# Substitutions in a minibinder against a GreA/GreB family elongation factor

Target, a GreA/GreB family elongation factor from Bacillaceae: MSHDSFQLLKKSLIEQLTYIDENHQELLDLYLTTIDRKNKDFQFFKRYASVLKEYMLTIDNTASSKLTKVFIGSQVSVLYEDDNEVDHYTICFPGETDPDKGYISFHSPVGSQLLYRCLGEKMILITPNGETSVVIKDINYFNGYNF

Starting binder: GSRLLTRLWRVIVRYLIFQAQGEVAMVFTRRVYAELHGKAGLSADQVVEEVRRQLEATLDELGVAPAARREIQAQFDRYKDRLAEKLLEALRRQ

All structures and binding outcomes here were computed, not measured.

## Isoleucine in place of Tyr15, leucine in place of Thr29, histidine in place of Arg82

Bearing these substitutions, the binder was predicted to bind much less strongly than the parent sequence. In that starting design, Tyr15 and Arg82 had held target Asp100 through a hydrogen bond and a salt bridge, while Thr29 lay against target Pro128. The mutant had no reliable pose, but its shorter residues may have left Asp100 unpartnered.

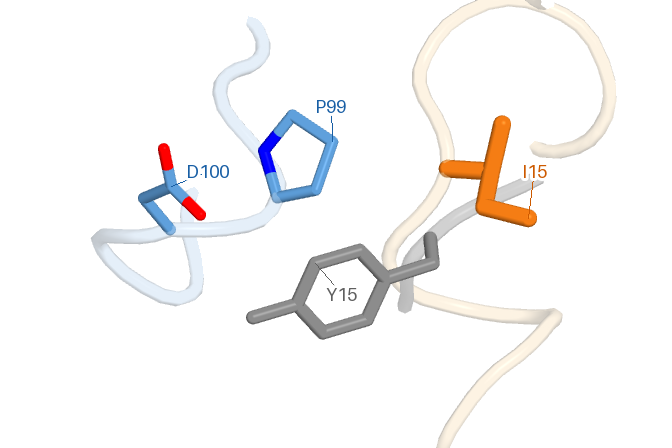
Isoleucine (orange) in place of Tyr15 (gray), with target Pro99 and Asp100 (blue). Throughout, dashed lines are the polar contacts of just the one model drawn; a bond that most other predictions lack is treated as absent in the text.

## Tyrosine in place of Arg3, tryptophan in place of Arg14, methionine in place of Tyr79, lysine in place of Arg93

As a result of these substitutions, predicted affinity decreased sharply, and the binder could not be placed with confidence. The three arginines had met acidic target residues, including Asp82, Asp87 and Glu85, and Tyr79 had rested on target Pro99. Removing two positive charges plausibly hurt.

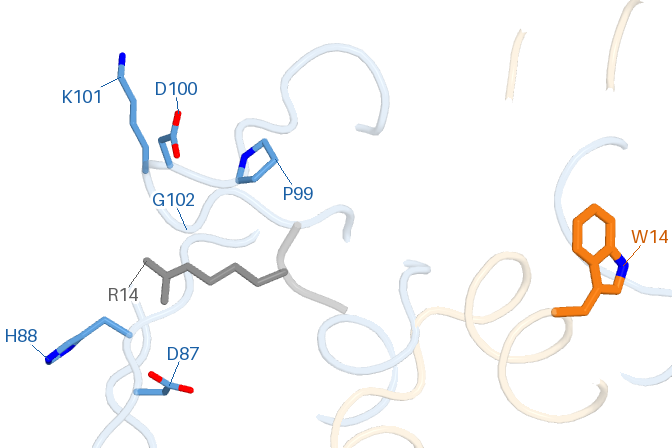
Tryptophan in place of Arg14, overlaid on the parent pose, with target Asp87 and Pro99.

## Glutamate in place of Arg14, phenylalanine in place of Tyr79, leucine in place of Arg82

Here's what this combination did: it greatly lowered predicted affinity. Phe79 still met target Pro99, but the salt bridges to target Asp87 and Asp100 disappeared. Glu14 brought negative charge to an acidic surface, probably outweighing a new bridge from binder Glu23 to target Lys38.

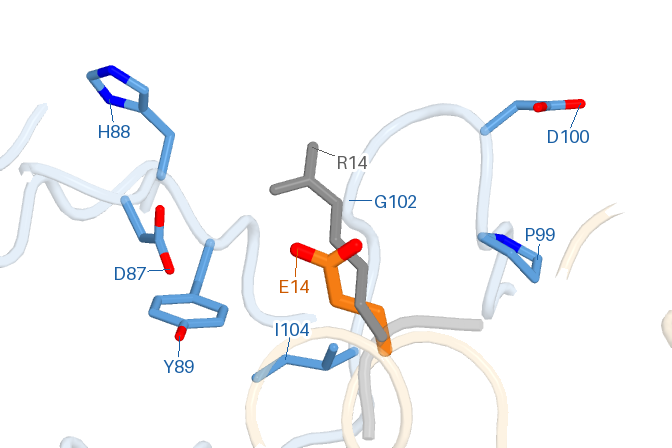
Glutamate in place of Arg14, with target Asp87, Tyr89 and Pro99.

## Arginine in place of Ser2, proline in place of Gln19, glycine in place of Ala20, threonine in place of Gly22

With these substitutions, the binder was predicted to bind more strongly, and it became the parent sequence. Arg2 added a salt bridge to target Asp82. In the loop after the first helix, Pro19 gained target Thr34, and Gly20 traded alanine's contact with target Ile35 for a backbone hydrogen bond to target His107. Binder Thr22 and Phe18 settled against target Pro109. A better-seated loop may have helped, though no substitution was tested alone.

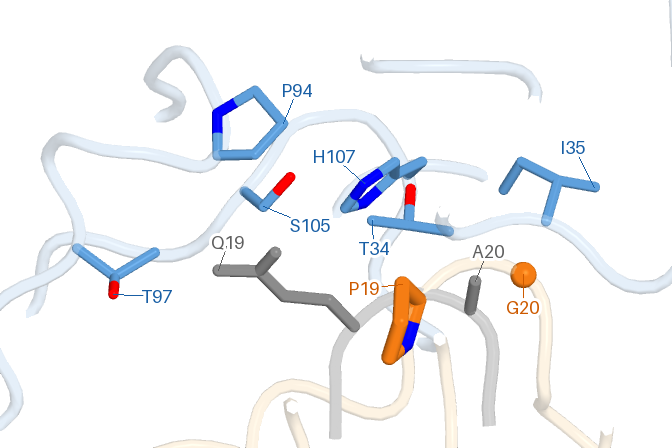
Glycine in place of Ala20 and proline in place of Gln19, with target Thr34, Ile35 and His107.

## Glutamine in place of Arg2, lysine in place of Pro19, asparagine in place of Gly20

These substitutions decreased predicted affinity. Neutral Gln2 gave up the bridge to target Asp82, and Lys19 lacked proline's contact with target Thr34. Asn20 kept the backbone bond to target His107, so the lost charge pair or a looser loop seemed likelier causes.

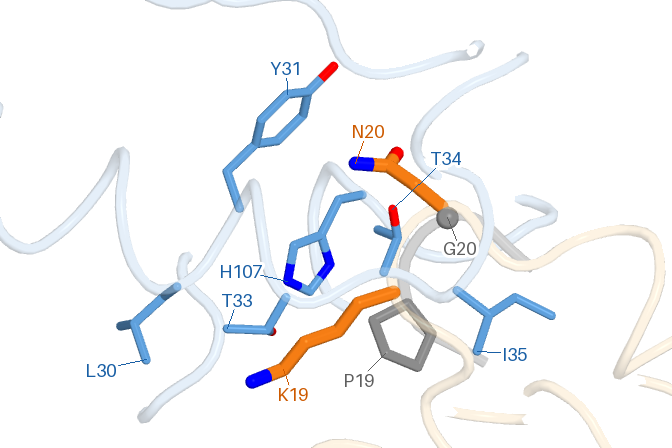
Asparagine in place of Gly20 and lysine in place of Pro19, with target Tyr31, Thr34 and His107.

## Phenylalanine in place of Trp9, tyrosine in place of Arg10, glutamate in place of Arg14, leucine in place of Ala68

This set lowered predicted affinity steeply and yielded no trustworthy pose. Trp9 had covered target Val110 and Pro128, while Ala68 was peripheral. Arg10 and Arg14 had bridged target Asp83, Glu85 and Asp87, which neither tyrosine nor glutamate could do.

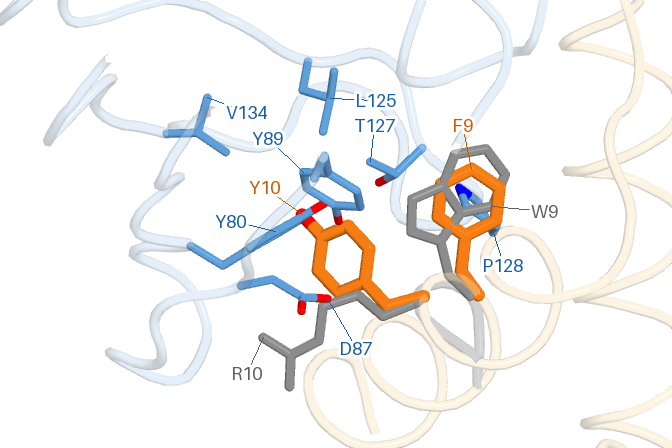
Tyrosine in place of Arg10 and phenylalanine in place of Trp9, overlaid on the parent pose, with target Tyr80, Asp87 and Pro128.

## Glutamine in place of Arg10 and of Arg14, phenylalanine in place of Ile17, tyrosine in place of Thr22

Bearing these substitutions, the binder was expected to bind far less strongly. It docked differently, with Gln10 on target Val110 and Gln14 bonded to target Thr97. Tyr22 bonded to target His107, while Phe17 found no lasting partner. Glutamine's polarity apparently could not replace arginine's charge.

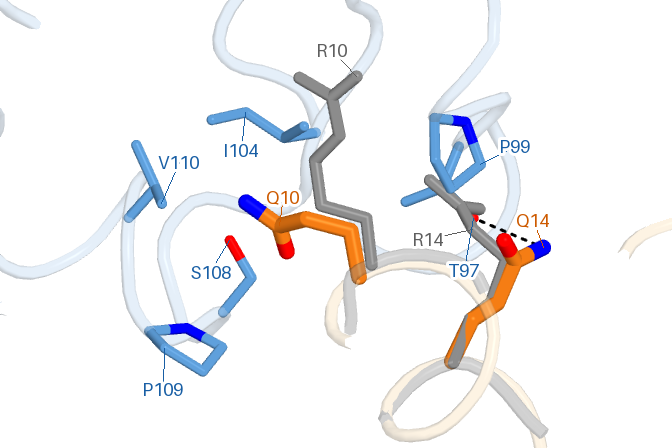
Glutamine in place of Arg10 and Arg14, the parent overlaid on the mutant's pose, with target Thr97, Pro99 and Val110.

## Asparagine in place of Arg10, valine in place of Arg14, asparagine in place of Ala25, valine in place of Ala67

As a result, computed affinity fell heavily. The pose shifted: Asn10 met target Tyr89 and Val14 met target Pro99, without salt bridges. Asn25 stayed on target Pro109, but Val67 left target Thr33, and binder Gly20 lost its backbone bond. The arginines may have positioned the whole first helix.

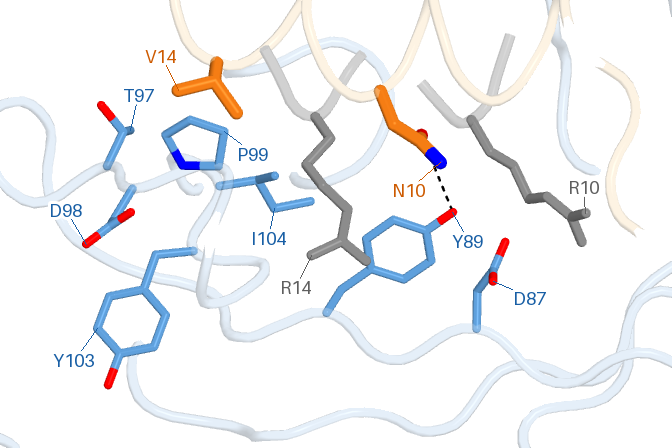
Asparagine in place of Arg10 and valine in place of Arg14, with target Asp87, Tyr89 and Pro99.

## Phenylalanine in place of Leu5, alanine in place of Ile17, leucine in place of Gln21

Together, these lowered predicted affinity substantially. Phe5 kept leucine's partners, target Pro128 and Asn129, but binder Thr6 lost its bond to target Asp82, perhaps because the ring nudged the helix. Ala17 left target Thr97, and greasy Leu21 pressed against charged target Asp36.

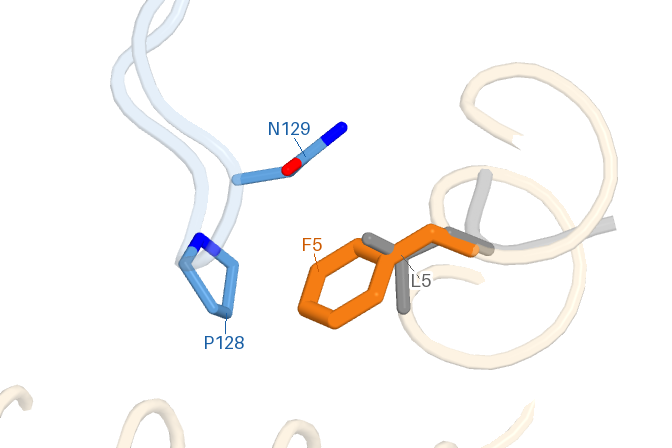
Phenylalanine in place of Leu5, with target Pro128 and Asn129.

## Asparagine in place of Arg3, glutamine in place of Arg14, valine in place of Tyr15

This mutant was predicted to bind less strongly. Asn3 lost target Asp83, whereas Val15 remained on target Pro99. Gln14 lacked arginine's bridge to target Asp87 and its bonds to the target backbone, again suggesting a need for a long, positive side chain.

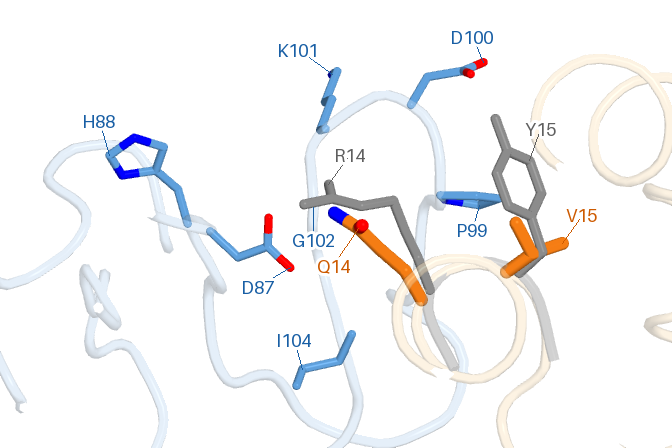
Glutamine in place of Arg14 and valine in place of Tyr15, with target Asp87, Pro99 and Asp100.

## Tyrosine in place of Leu5, valine in place of Ile17, arginine in place of Gln21, proline in place of Ala25

As a result of these substitutions, modelled affinity dropped a long way. Tyr5 retained target Pro128 and Asn129, but binder Thr6 lost two hydrogen bonds. Val17 and Arg21 only grazed the target. Pro25 left target Pro109 and may have distorted the second helix, where binder Glu23 now approached the like charge of target Asp36.

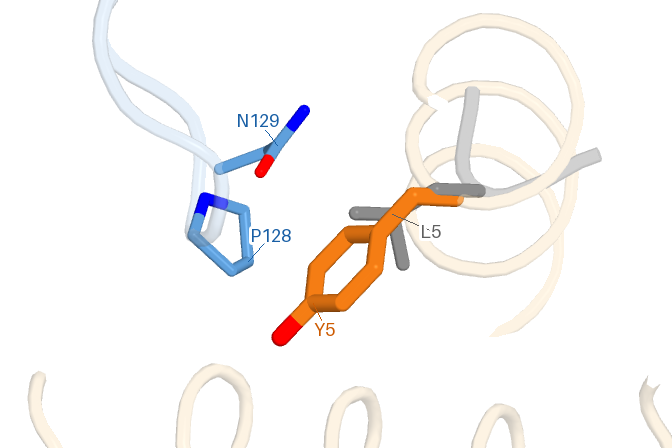
Tyrosine in place of Leu5, with target Pro128 and Asn129.

## Threonine in place of Ile17, isoleucine in place of Thr29, glycine in place of Ala68, glutamate in place of Arg93

These substitutions kept predicted affinity roughly unchanged, and were not carried forward. Thr17 and Ile29 preserved contact with target Thr97 and Pro128, respectively, and Gly68 stayed marginal. Glu93 gave up the bridge to target Glu85, possibly dispensable because binder Arg10 also served that residue.

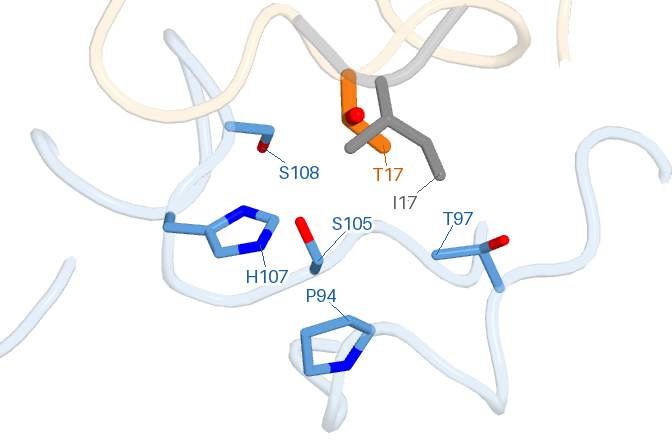
Threonine in place of Ile17, with target Thr97 and His107.

## Serine in place of Leu5, glutamate in place of Gln21, valine in place of Thr29, serine in place of Ala67

Bearing these, the binder was predicted to bind much more weakly. Val29 kept target Pro128, but neither serine held the target, and binder Arg2 came off target Asn129. Ser5 was probably too small to replace leucine's packing, and Glu21 put negative charge near target Asp36.

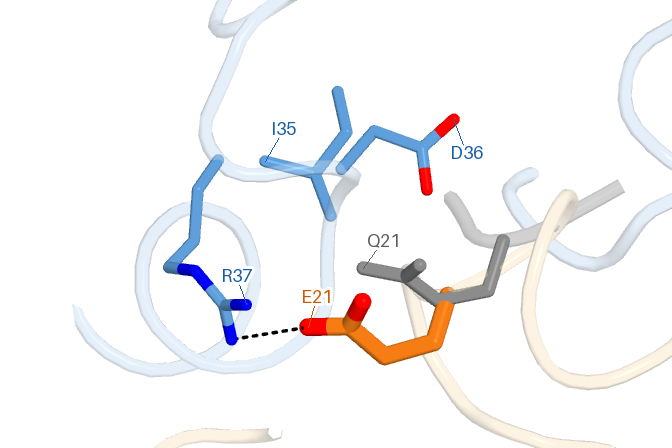
Glutamate in place of Gln21, with target Ile35, Asp36 and Arg37.

## Phenylalanine in place of Trp9, glycine in place of Ile17, glutamate in place of Ala67

As a result, predicted affinity increased, and this mutant became the parent sequence. Phe9 kept target Val110, Thr127 and Pro128 but released Pro109. Gly17 left target Thr97, and Glu67 only brushed target Thr33. The contacts did not explain the gain, although a smaller ring or more flexible loop might have fitted better. Phe9's earlier poor showing had come alongside the loss of Arg10 and Arg14.

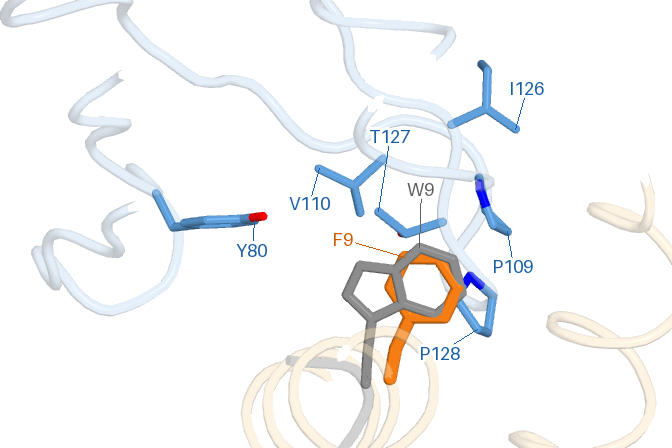
Phenylalanine in place of Trp9, with target Val110, Thr127 and Pro128.

## Leucine in place of Val13, tryptophan in place of Phe18, leucine in place of Glu67

Here's what these did: they lowered predicted affinity sharply. Leu13 reached beyond target Pro109 to Tyr89 and Val110, but Trp18 lost phenylalanine's close fit on Pro109. Leu67 remained marginal. Two larger side chains may have crowded this patch.

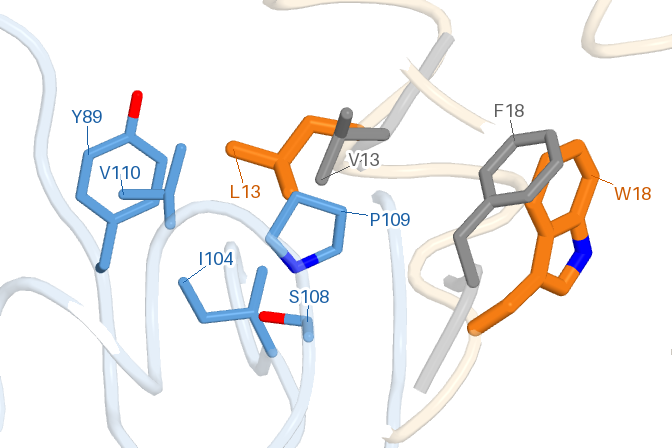
Leucine in place of Val13 and tryptophan in place of Phe18, with target Tyr89, Pro109 and Val110.

## Leucine in place of Arg3, asparagine in place of Gly20, phenylalanine in place of Met26, alanine in place of Glu67

So substituted, the binder was predicted to bind about as strongly, and the parent sequence stayed. Leu3 and Phe26 kept their predecessors' partners, and Ala67 remained peripheral. Asn20 preserved the backbone bond to target His107 and added target Tyr31. New bridges from binder Arg7 to target Asp83 and Glu85 perhaps offset binder Thr6's lost bond to target Asp82.

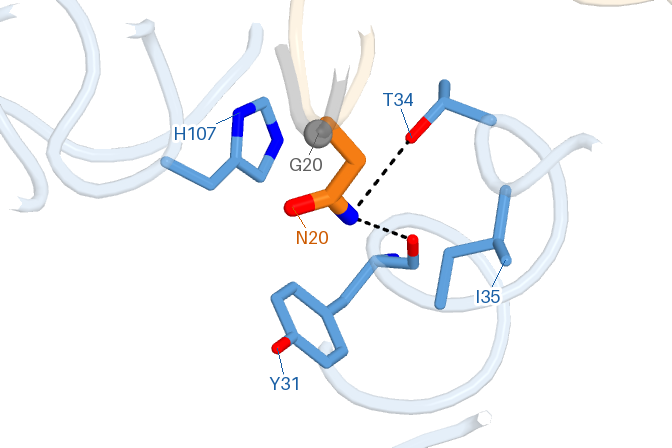
Asparagine in place of Gly20, with target Tyr31 and His107.

## The resulting design and the target's preferences

The best design carried Arg2, Phe9, Gly17, Pro19, Gly20, Thr22 and Glu67. It was predicted to bind far more strongly than the starting binder, with a confidently modelled interface.

Final binder: GRRLLTRLFRVIVRYLGFPGQTEVAMVFTRRVYAELHGKAGLSADQVVEEVRRQLEATLDELGVAPEARREIQAQFDRYKDRLAEKLLEALRRQ

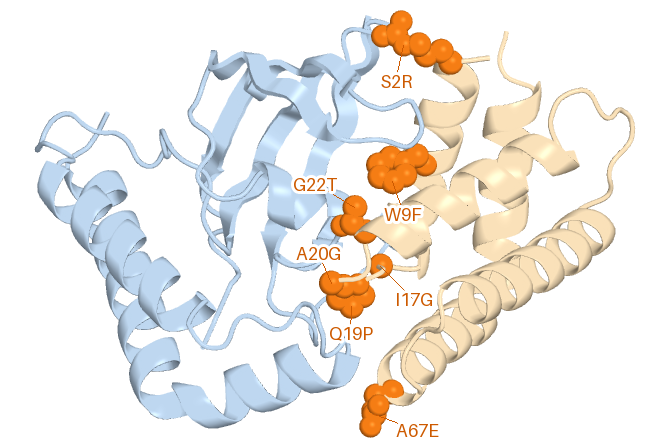
The final complex, with the target pale blue, the binder pale orange and substituted side chains as orange spheres.

Because substitutions came in groups, each position's role was inferred. Most consistently, the predictions favored binder Arg10 and Arg14 facing target Asp83, Glu85 and Asp87; every mutant replacing either fared worse. They also favored Tyr15, Tyr79 and Arg82 around target Pro99 and Asp100.

Around target Pro128, the predictions favored hydrophobic residues: leucine at binder position 5, phenylalanine at 9, and methionine or phenylalanine at 26. Target Pro109 suited binder Val13, Phe18 and Thr22, beside a loop whose position 20 bonded through its backbone to target His107. Binder positions 3, 29 and 93 appeared more tolerant.

The predictions argued against neutral or acidic residues at binder positions 10 and 14, and against enlarging 13 and 18 together. They also disfavored replacing Leu5 and Gln21, which always changed together and could not be judged separately.